# Shaping a minibinder against 40S ribosomal protein S12

The target is 40S ribosomal protein S12 from Andropogonodae.

Target sequence: MDLMTALQLVMKKSSAHDGLVKGLREAAKAIEKHAAQLCVLAEDCDQPDYVKLVKALCAEHNVHLVTVPAAKTLGEWAGLCKIDSEGKARKVVGCSCVVVKDYGEESEGLNIVQEYVKSH

Starting 90-residue minibinder: GEEEEEEEEELRELGPEVEDPQDRLLVRLYRLVMTSKSPREAVEKVIKRLRRFRERHGEWTYEIRRITIFIFRRRFGEEAEEVIDEIERA

Predicted structure:
Amino acid sequence: MDLMTALQLVMKKSSAHDGLVKGLREAAKAIEKHAAQLCVLAEDCDQPDYVKLVKALCAEHNVHLVTVPAAKTLGEWAGLCKIDSEGKARKVVGCSCVVVKDYGEESEGLNIVQEYVKSH
Amino acid sequence: GEEEEEEEEELRELGPEVEDPQDRLLVRLYRLVMTSKSPREAVEKVIKRLRRFRERHGEWTYEIRRITIFIFRRRFGEEAEEVIDEIERA
């Protein structure tokens, strides 16, 4: 299982346990309170100062950061979309930053993500 | 059709948390502080922006002040302390 697939599964399980925090202000709040297990940031964010602020917060509070290629991908994984009858995401709202506060249940995906963040 | 309108209404209810005026405020405050040459210059710009925000959107949450103080300390180090009280009172 590759890292991106593992991360998607971890975020789905976290969402089911109300463990996701979405957007800059809520992410910053969770990071500052030491409640963040992982910060996920979209690489295609066109606001450099947004990216710099998130990275600075993570560095200050020793929160691991993982990037994904696109804000629409992150939005879909965070549940900011509608699923159609074919099981495909529709009307996806992009999200540039998501914090995982609670991973939820253990899984192979979680083990892969945790191993990645330990070595990086 | 009517089915499409119902789907759009449901998606609107799901999606509004992605863009937040206070998130935009934080990004702008970060830029104001990082492009300033001194804590005095930065705090004057920040207070003006906070006043404009209050006029258009109302009060911000306490997190805005805490994160703003973090930004000042990262930019200016110990010199940021000269203006922290002004940020707290803003």

Every structure and outcome here comes from predicting and scoring complexes, not from measurement.

## The interface edges and binder helix 1

Round 1 combines V18I, E63D, T68A and R74Q, and is predicted to be deleterious. In the starting binder, loop residue Val18 rests on target Val93. On helix 4, Glu63 forms a salt bridge with target Lys29, Arg74 lies against target Ala56, and Thr68 has no consistent partner. The variant cannot be placed reliably on the target, so the cause stays open.

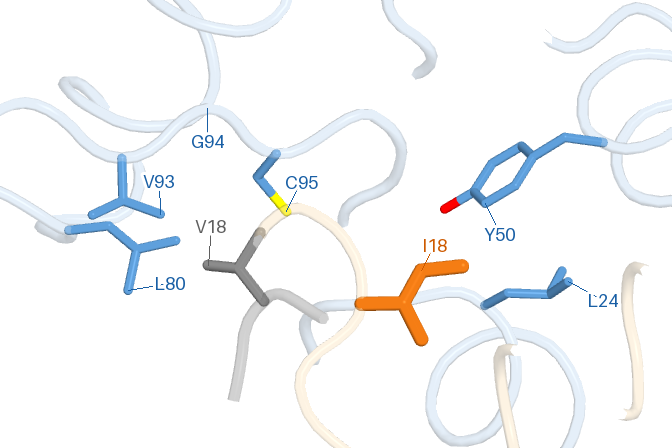
V18I overlaid on the parent pose, with the old side chain gray, the new one orange, and target residues including Val93, Gly94 and Cys95 blue. The close-ups each come from a single predicted structure, whose polar contacts are dashed; the text follows the consensus of the predictions, so the two can differ.

Round 2 tries E10Y, Q22E, V27S and I71W, which together are expected to hurt badly. In the parent sequence, Glu10 grazes target Lys82, Gln22 meets target Arg25, Val27 covers target Asp49 and Tyr50, and Ile71 sits on target Leu53. No dependable binding mode emerges. Making one hydrophobic contact polar and another much bulkier could spoil the fit, but neither change is isolated.

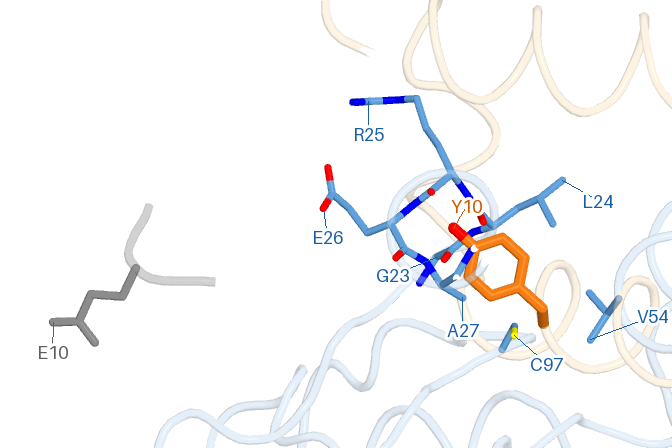
E10Y superimposed on the parent pose, with target residues including Leu24, Arg25 and Ala28.

Round 3 makes only L11V, and the result is inferior by the score. Leu11, on binder helix 1, lies against target Lys82 and Lys91, whereas valine only skims Lys91. Lysine's long hydrocarbon stem can serve as a packing surface, and valine is probably too short to use it.

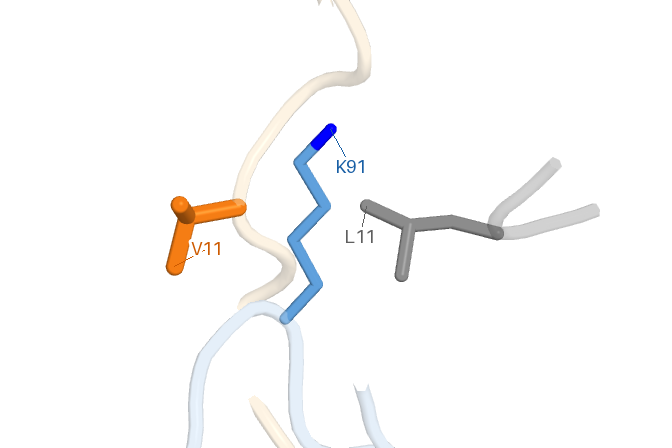
L11V beside target Lys91, with the old binder overlaid on the new pose.

In round 4, E7F, R31M, K37R and E63D are predicted to be strongly deleterious. Binder Glu7 originally brushes target Lys82 and Arg90, Arg31 just reaches target Asp49, and Lys37 has no regular contact. Only Glu63 is firmly engaged, with target Lys29. The variant's placement is too uncertain to show which mutation matters.

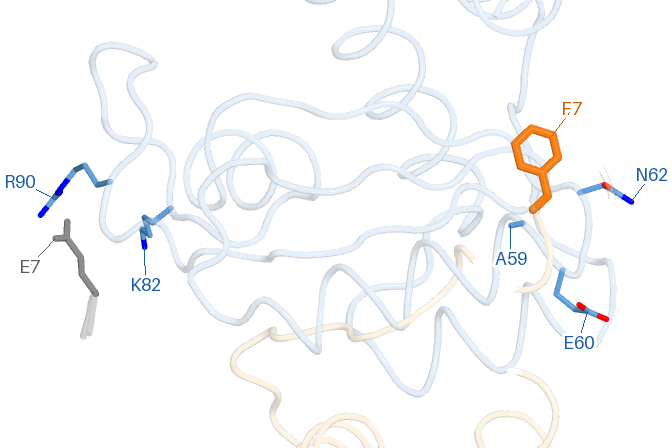
E7F overlaid on the parent pose, with target residues including Lys82 and Arg90.

## Around target Leu53 and Asp49

Round 5 tests I67V, which is predicted to be beneficial and joins the parent sequence. On binder helix 4, Ile67 touches target Ala28 and Leu53, while valine keeps only Leu53. Losing a contact does not itself explain a gain. Perhaps the smaller side chain lets the helix settle more comfortably while staying hydrophobic.

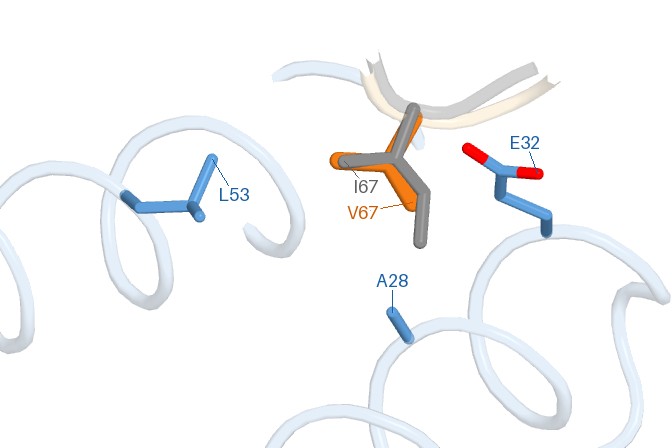
I67V with target Ala28, Glu32 and Leu53.

Round 6 brings E10D, P16Y, E17N and F70W, and by the score it is inferior to the new parent. Binder position 10 has no steady partner before or after. In the binder loop, Tyr16 trades proline's light touch on target Val93 for packing against target Lys22 and Leu80, while Asn17 loses the contact with target Cys95.

On helix 4, Trp70 retains target Ala56, Leu57 and Glu60, but the binder shifts, and both its positions 67 and 70 leave target Leu53. The larger ring may displace the helix, though the loop mutations could also move it.

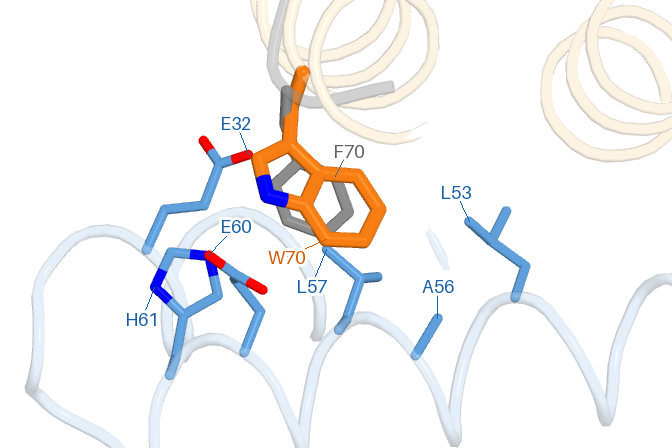
F70W with target residues including Leu53, Ala56, Leu57 and Glu60.

Round 7 introduces R31Q, which is expected to help greatly and is carried forward. Arg31, on binder helix 2, hardly engages target Asp49, but glutamine packs against it and forms a hydrogen bond. Elsewhere, binder Glu10 gains a salt bridge to target Lys82, and binder Val27 gives up Asp49. Arginine looks like the natural partner for aspartate, yet a neutral amide of suitable length apparently fits better here.

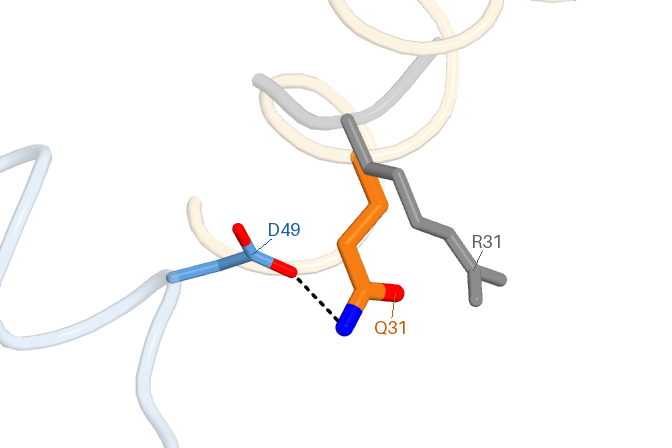
R31Q next to target Asp49.

## Binder helix 3 and the region around target Arg25

Round 8, I47V, is predicted to be neutral and is not kept. Neither side chain at this helix 3 position makes a lasting target contact, which is consistent with the unchanged outcome.

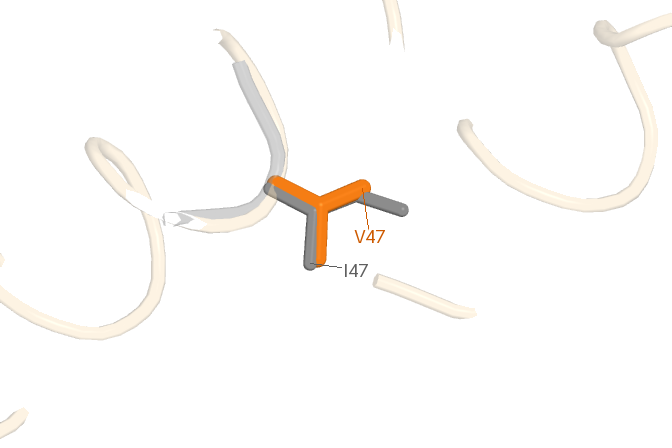
I47V, with no target residue near enough to draw.

Round 9 groups E10I, D23E, E63A and V67I, and comes out far inferior by the score. Binder Ile10 exchanges its salt bridge for packing on target Leu80, Cys81 and Lys82. Binder Asp23 hydrogen-bonds to the backbone of target Leu24 and Arg25, whereas glutamate keeps only the Leu24 bond and also touches target Tyr50. Ala63 stays on target Lys29 but loses the salt bridge to Arg25, and the restored Ile67 meets target Ala28 instead of Leu53.

Binder Thr61 also loses its hydrogen bond to Arg25. Weaker polar pairing around that arginine plausibly outweighs the gains, which include a salt bridge from binder Glu3 to target Lys91.

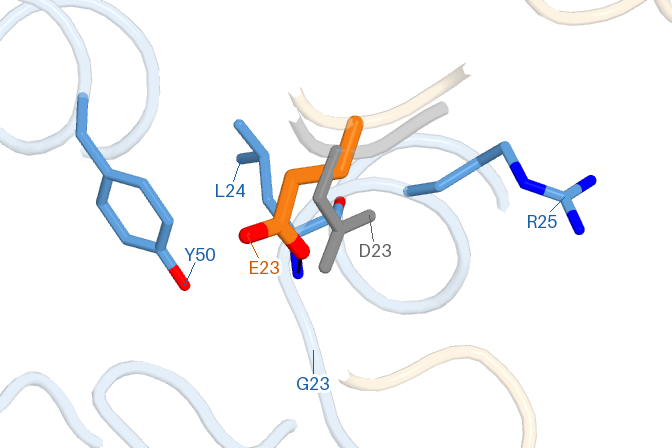
D23E with target Gly23, Leu24, Arg25 and Tyr50.

Round 10 takes E63D alone, and it is expected to hurt. Both binder side chains lie against target Arg25 and Lys29 and form a salt bridge with Arg25, so the contacts do not explain the difference. The shorter aspartate might pair with poorer geometry, and may have contributed to the losses in rounds 1 and 4.

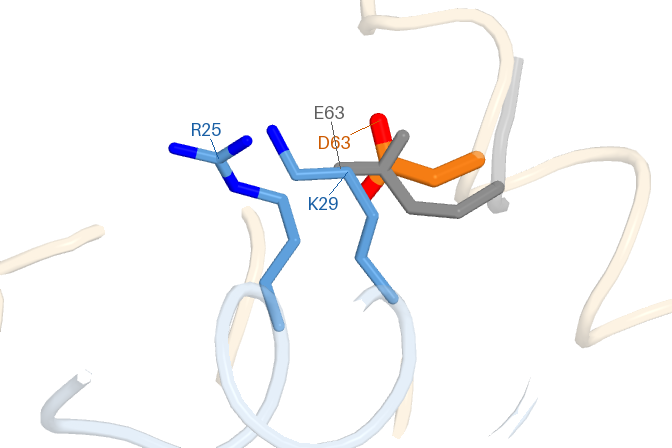
E63D with target Arg25 and Lys29.

## The contact faces of binder helices 2 and 4

Y30N, in round 11, is predicted to be highly deleterious. Tyr30, on binder helix 2, spans target Asp49, Lys52 and Leu53, and with asparagine there is no trustworthy pose. A broad aromatic ring can cover both a leucine and the stems of charged residues, which a small amide probably cannot.

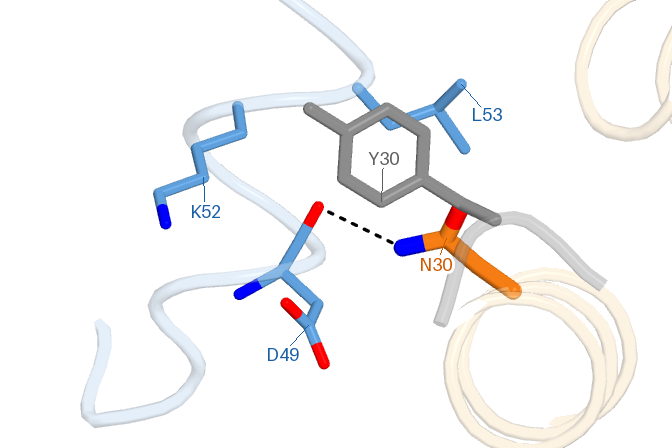
Y30N with target Asp49, Lys52 and Leu53.

Round 12 applies E7R, Q22L, I64L and R66N, giving a design far inferior by the score. Binder Glu7 forms a salt bridge with target Lys91, while arginine merely grazes target Lys82. Asn66 touches target Glu32 but lacks Arg66's salt bridge. The new leucines at 22 and 64 meet target Arg25 much as their predecessors do.

Binder Thr61 also loses its hydrogen bond to Arg25, and Val67 moves from target Leu53 to Ala28. The lost charge pairs are a reasonable suspect, though not the only one.

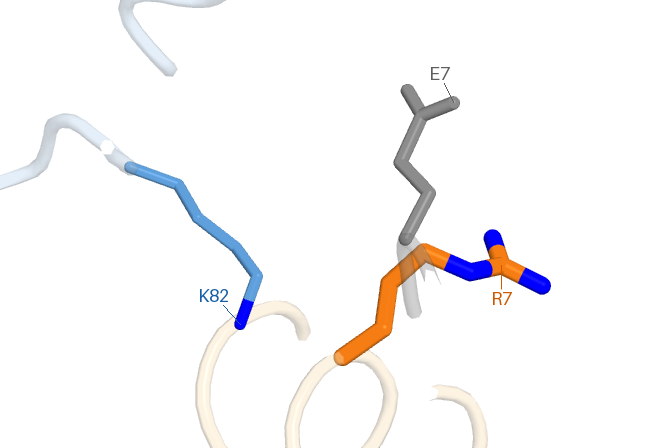
E7R near target Lys82, with the old binder superimposed on the new pose.

Round 13 makes L26E, which is expected to hurt severely. Binder Leu26 nestles against target Leu24 and Arg25, and the glutamate variant finds no convincing placement. Despite the nearby positive charge, this spot seems to need hydrophobic packing, perhaps because stripping water from a carboxylate costs too much.

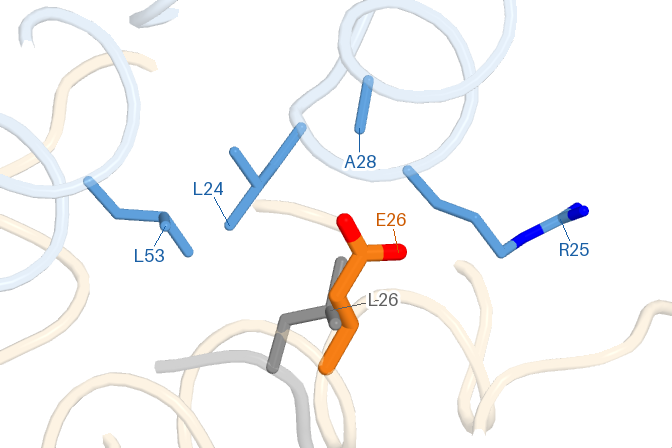
L26E overlaid on the parent pose, with target Leu24, Arg25, Ala28 and Leu53.

For round 14, E7W, V27D, F70M and I71W are predicted to be strongly deleterious. The parent uses Glu7 to pair with target Lys91, Val27 to cover target Tyr50, Phe70 to span target Ala56, Leu57 and Glu60, and Ile71 to touch target Leu53. The new contacts cannot be assigned reliably. As in round 2, a polar residue at binder position 27 accompanies tryptophan at 71, so their effects remain entangled.

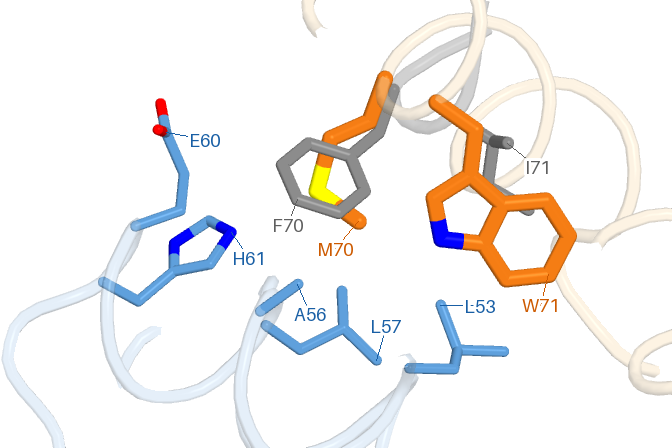
F70M and I71W overlaid on the parent pose, with target residues including Leu53, Ala56, Leu57 and Glu60.

## The binder loop at target Cys95, and helix 4 at target Glu32

Round 15 combines E10A, E17D, D20E and R66K. The variant is superior by the score, and all four enter the parent sequence. Binder Glu17 only brushes target Lys22, whereas aspartate lies on target Gly94 and Cys95 and hydrogen-bonds to Ser96. Glu20 preserves the salt bridge to target Arg25, and Lys66 keeps the one to target Glu32 while adding packing. Binder Tyr62 now reaches target Lys29 and Lys33.

In exchange, Ala10 gives up target Lys82, and binder Asp23 loses its bond to the target Leu24 backbone. The new contacts seem to outweigh these losses, but no single mutation can claim the gain.

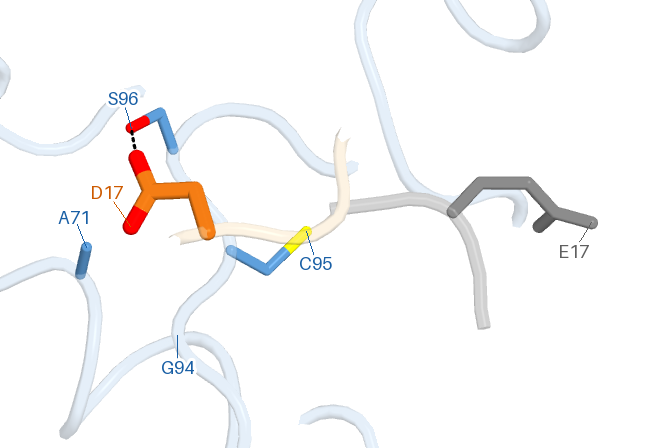
E17D with target Ala71, Gly94, Cys95 and Ser96, the old binder overlaid on the new pose.

Round 16 tries E9N, Y62W, I64L and F70L, a set expected to hurt greatly. Binder Glu9 has no stable partner, but the others are contact residues on helix 4. Tyr62 lies on target Lys29 and Lys33, Ile64 on target Arg25, and Phe70 on target Ala56, Leu57 and Glu60. The variant has no reliable pose, suggesting that shape matters on this face even when the replacements remain hydrophobic.

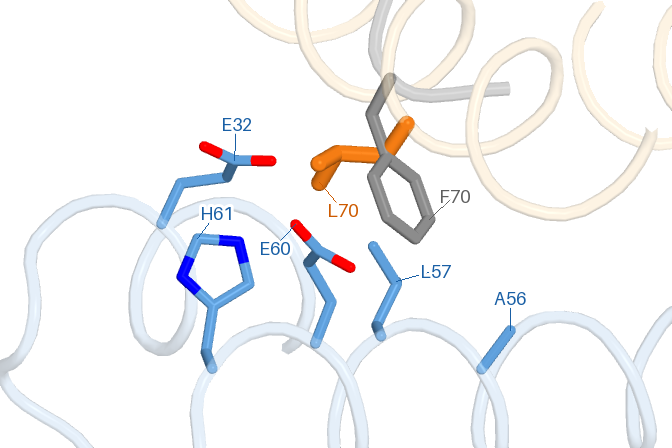
F70L with target residues including Ala56, Leu57 and Glu60.

## What this target wants from a binder

The best design comes from round 15 and carries E10A, E17D, D20E, R31Q, R66K and I67V. It is far superior to the start by the score, and its interface is predicted with confidence.

Final sequence: GEEEEEEEEALRELGPDVEEPQDRLLVRLYQLVMTSKSPREAVEKVIKRLRRFRERHGEWTYEIRKVTIFIFRRRFGEEAEEVIDEIERA

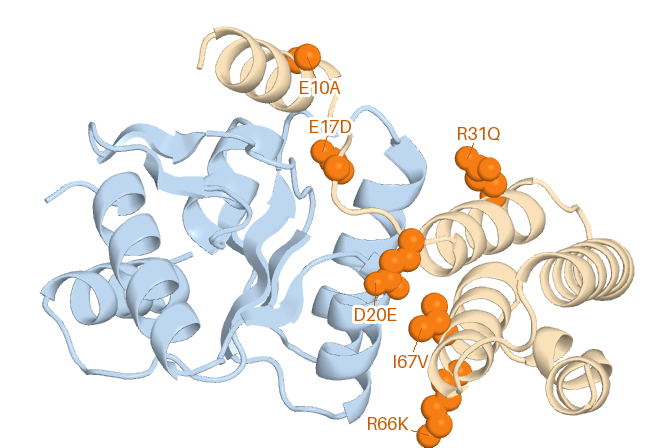
The whole final complex, with the target pale blue, the binder pale orange, and side chains that differ from the start as orange spheres.

The predictions favor a closely fitted hydrophobic center on binder helices 2 and 4. Single mutations support leucine at 26 against target Leu24 and Arg25, tyrosine at 30 across target Asp49, Lys52 and Leu53, and a compact valine at 67 on Leu53. Binder Val27, Phe70 and Ile71 also look worth keeping, though that evidence comes only from combined mutations.

Around that center, they favor side chains of suitable reach: glutamine at 31 for target Asp49, glutamate at 63 for target Arg25, and leucine at 11 for target Lys91. The best model also surrounds Arg25 with binder Glu20, Asp23 and Thr61, pairs Lys66 with target Glu32, and sets Asp17 against target Ser96.

They disfavor a negative charge at binder position 26, a small polar residue at 30, and shorter side chains at 11 or 63. More tentatively, they argue against tryptophan at 70 or 71, and against combinations that break polar contacts with target Arg25 or pull helix 4 off target Leu53.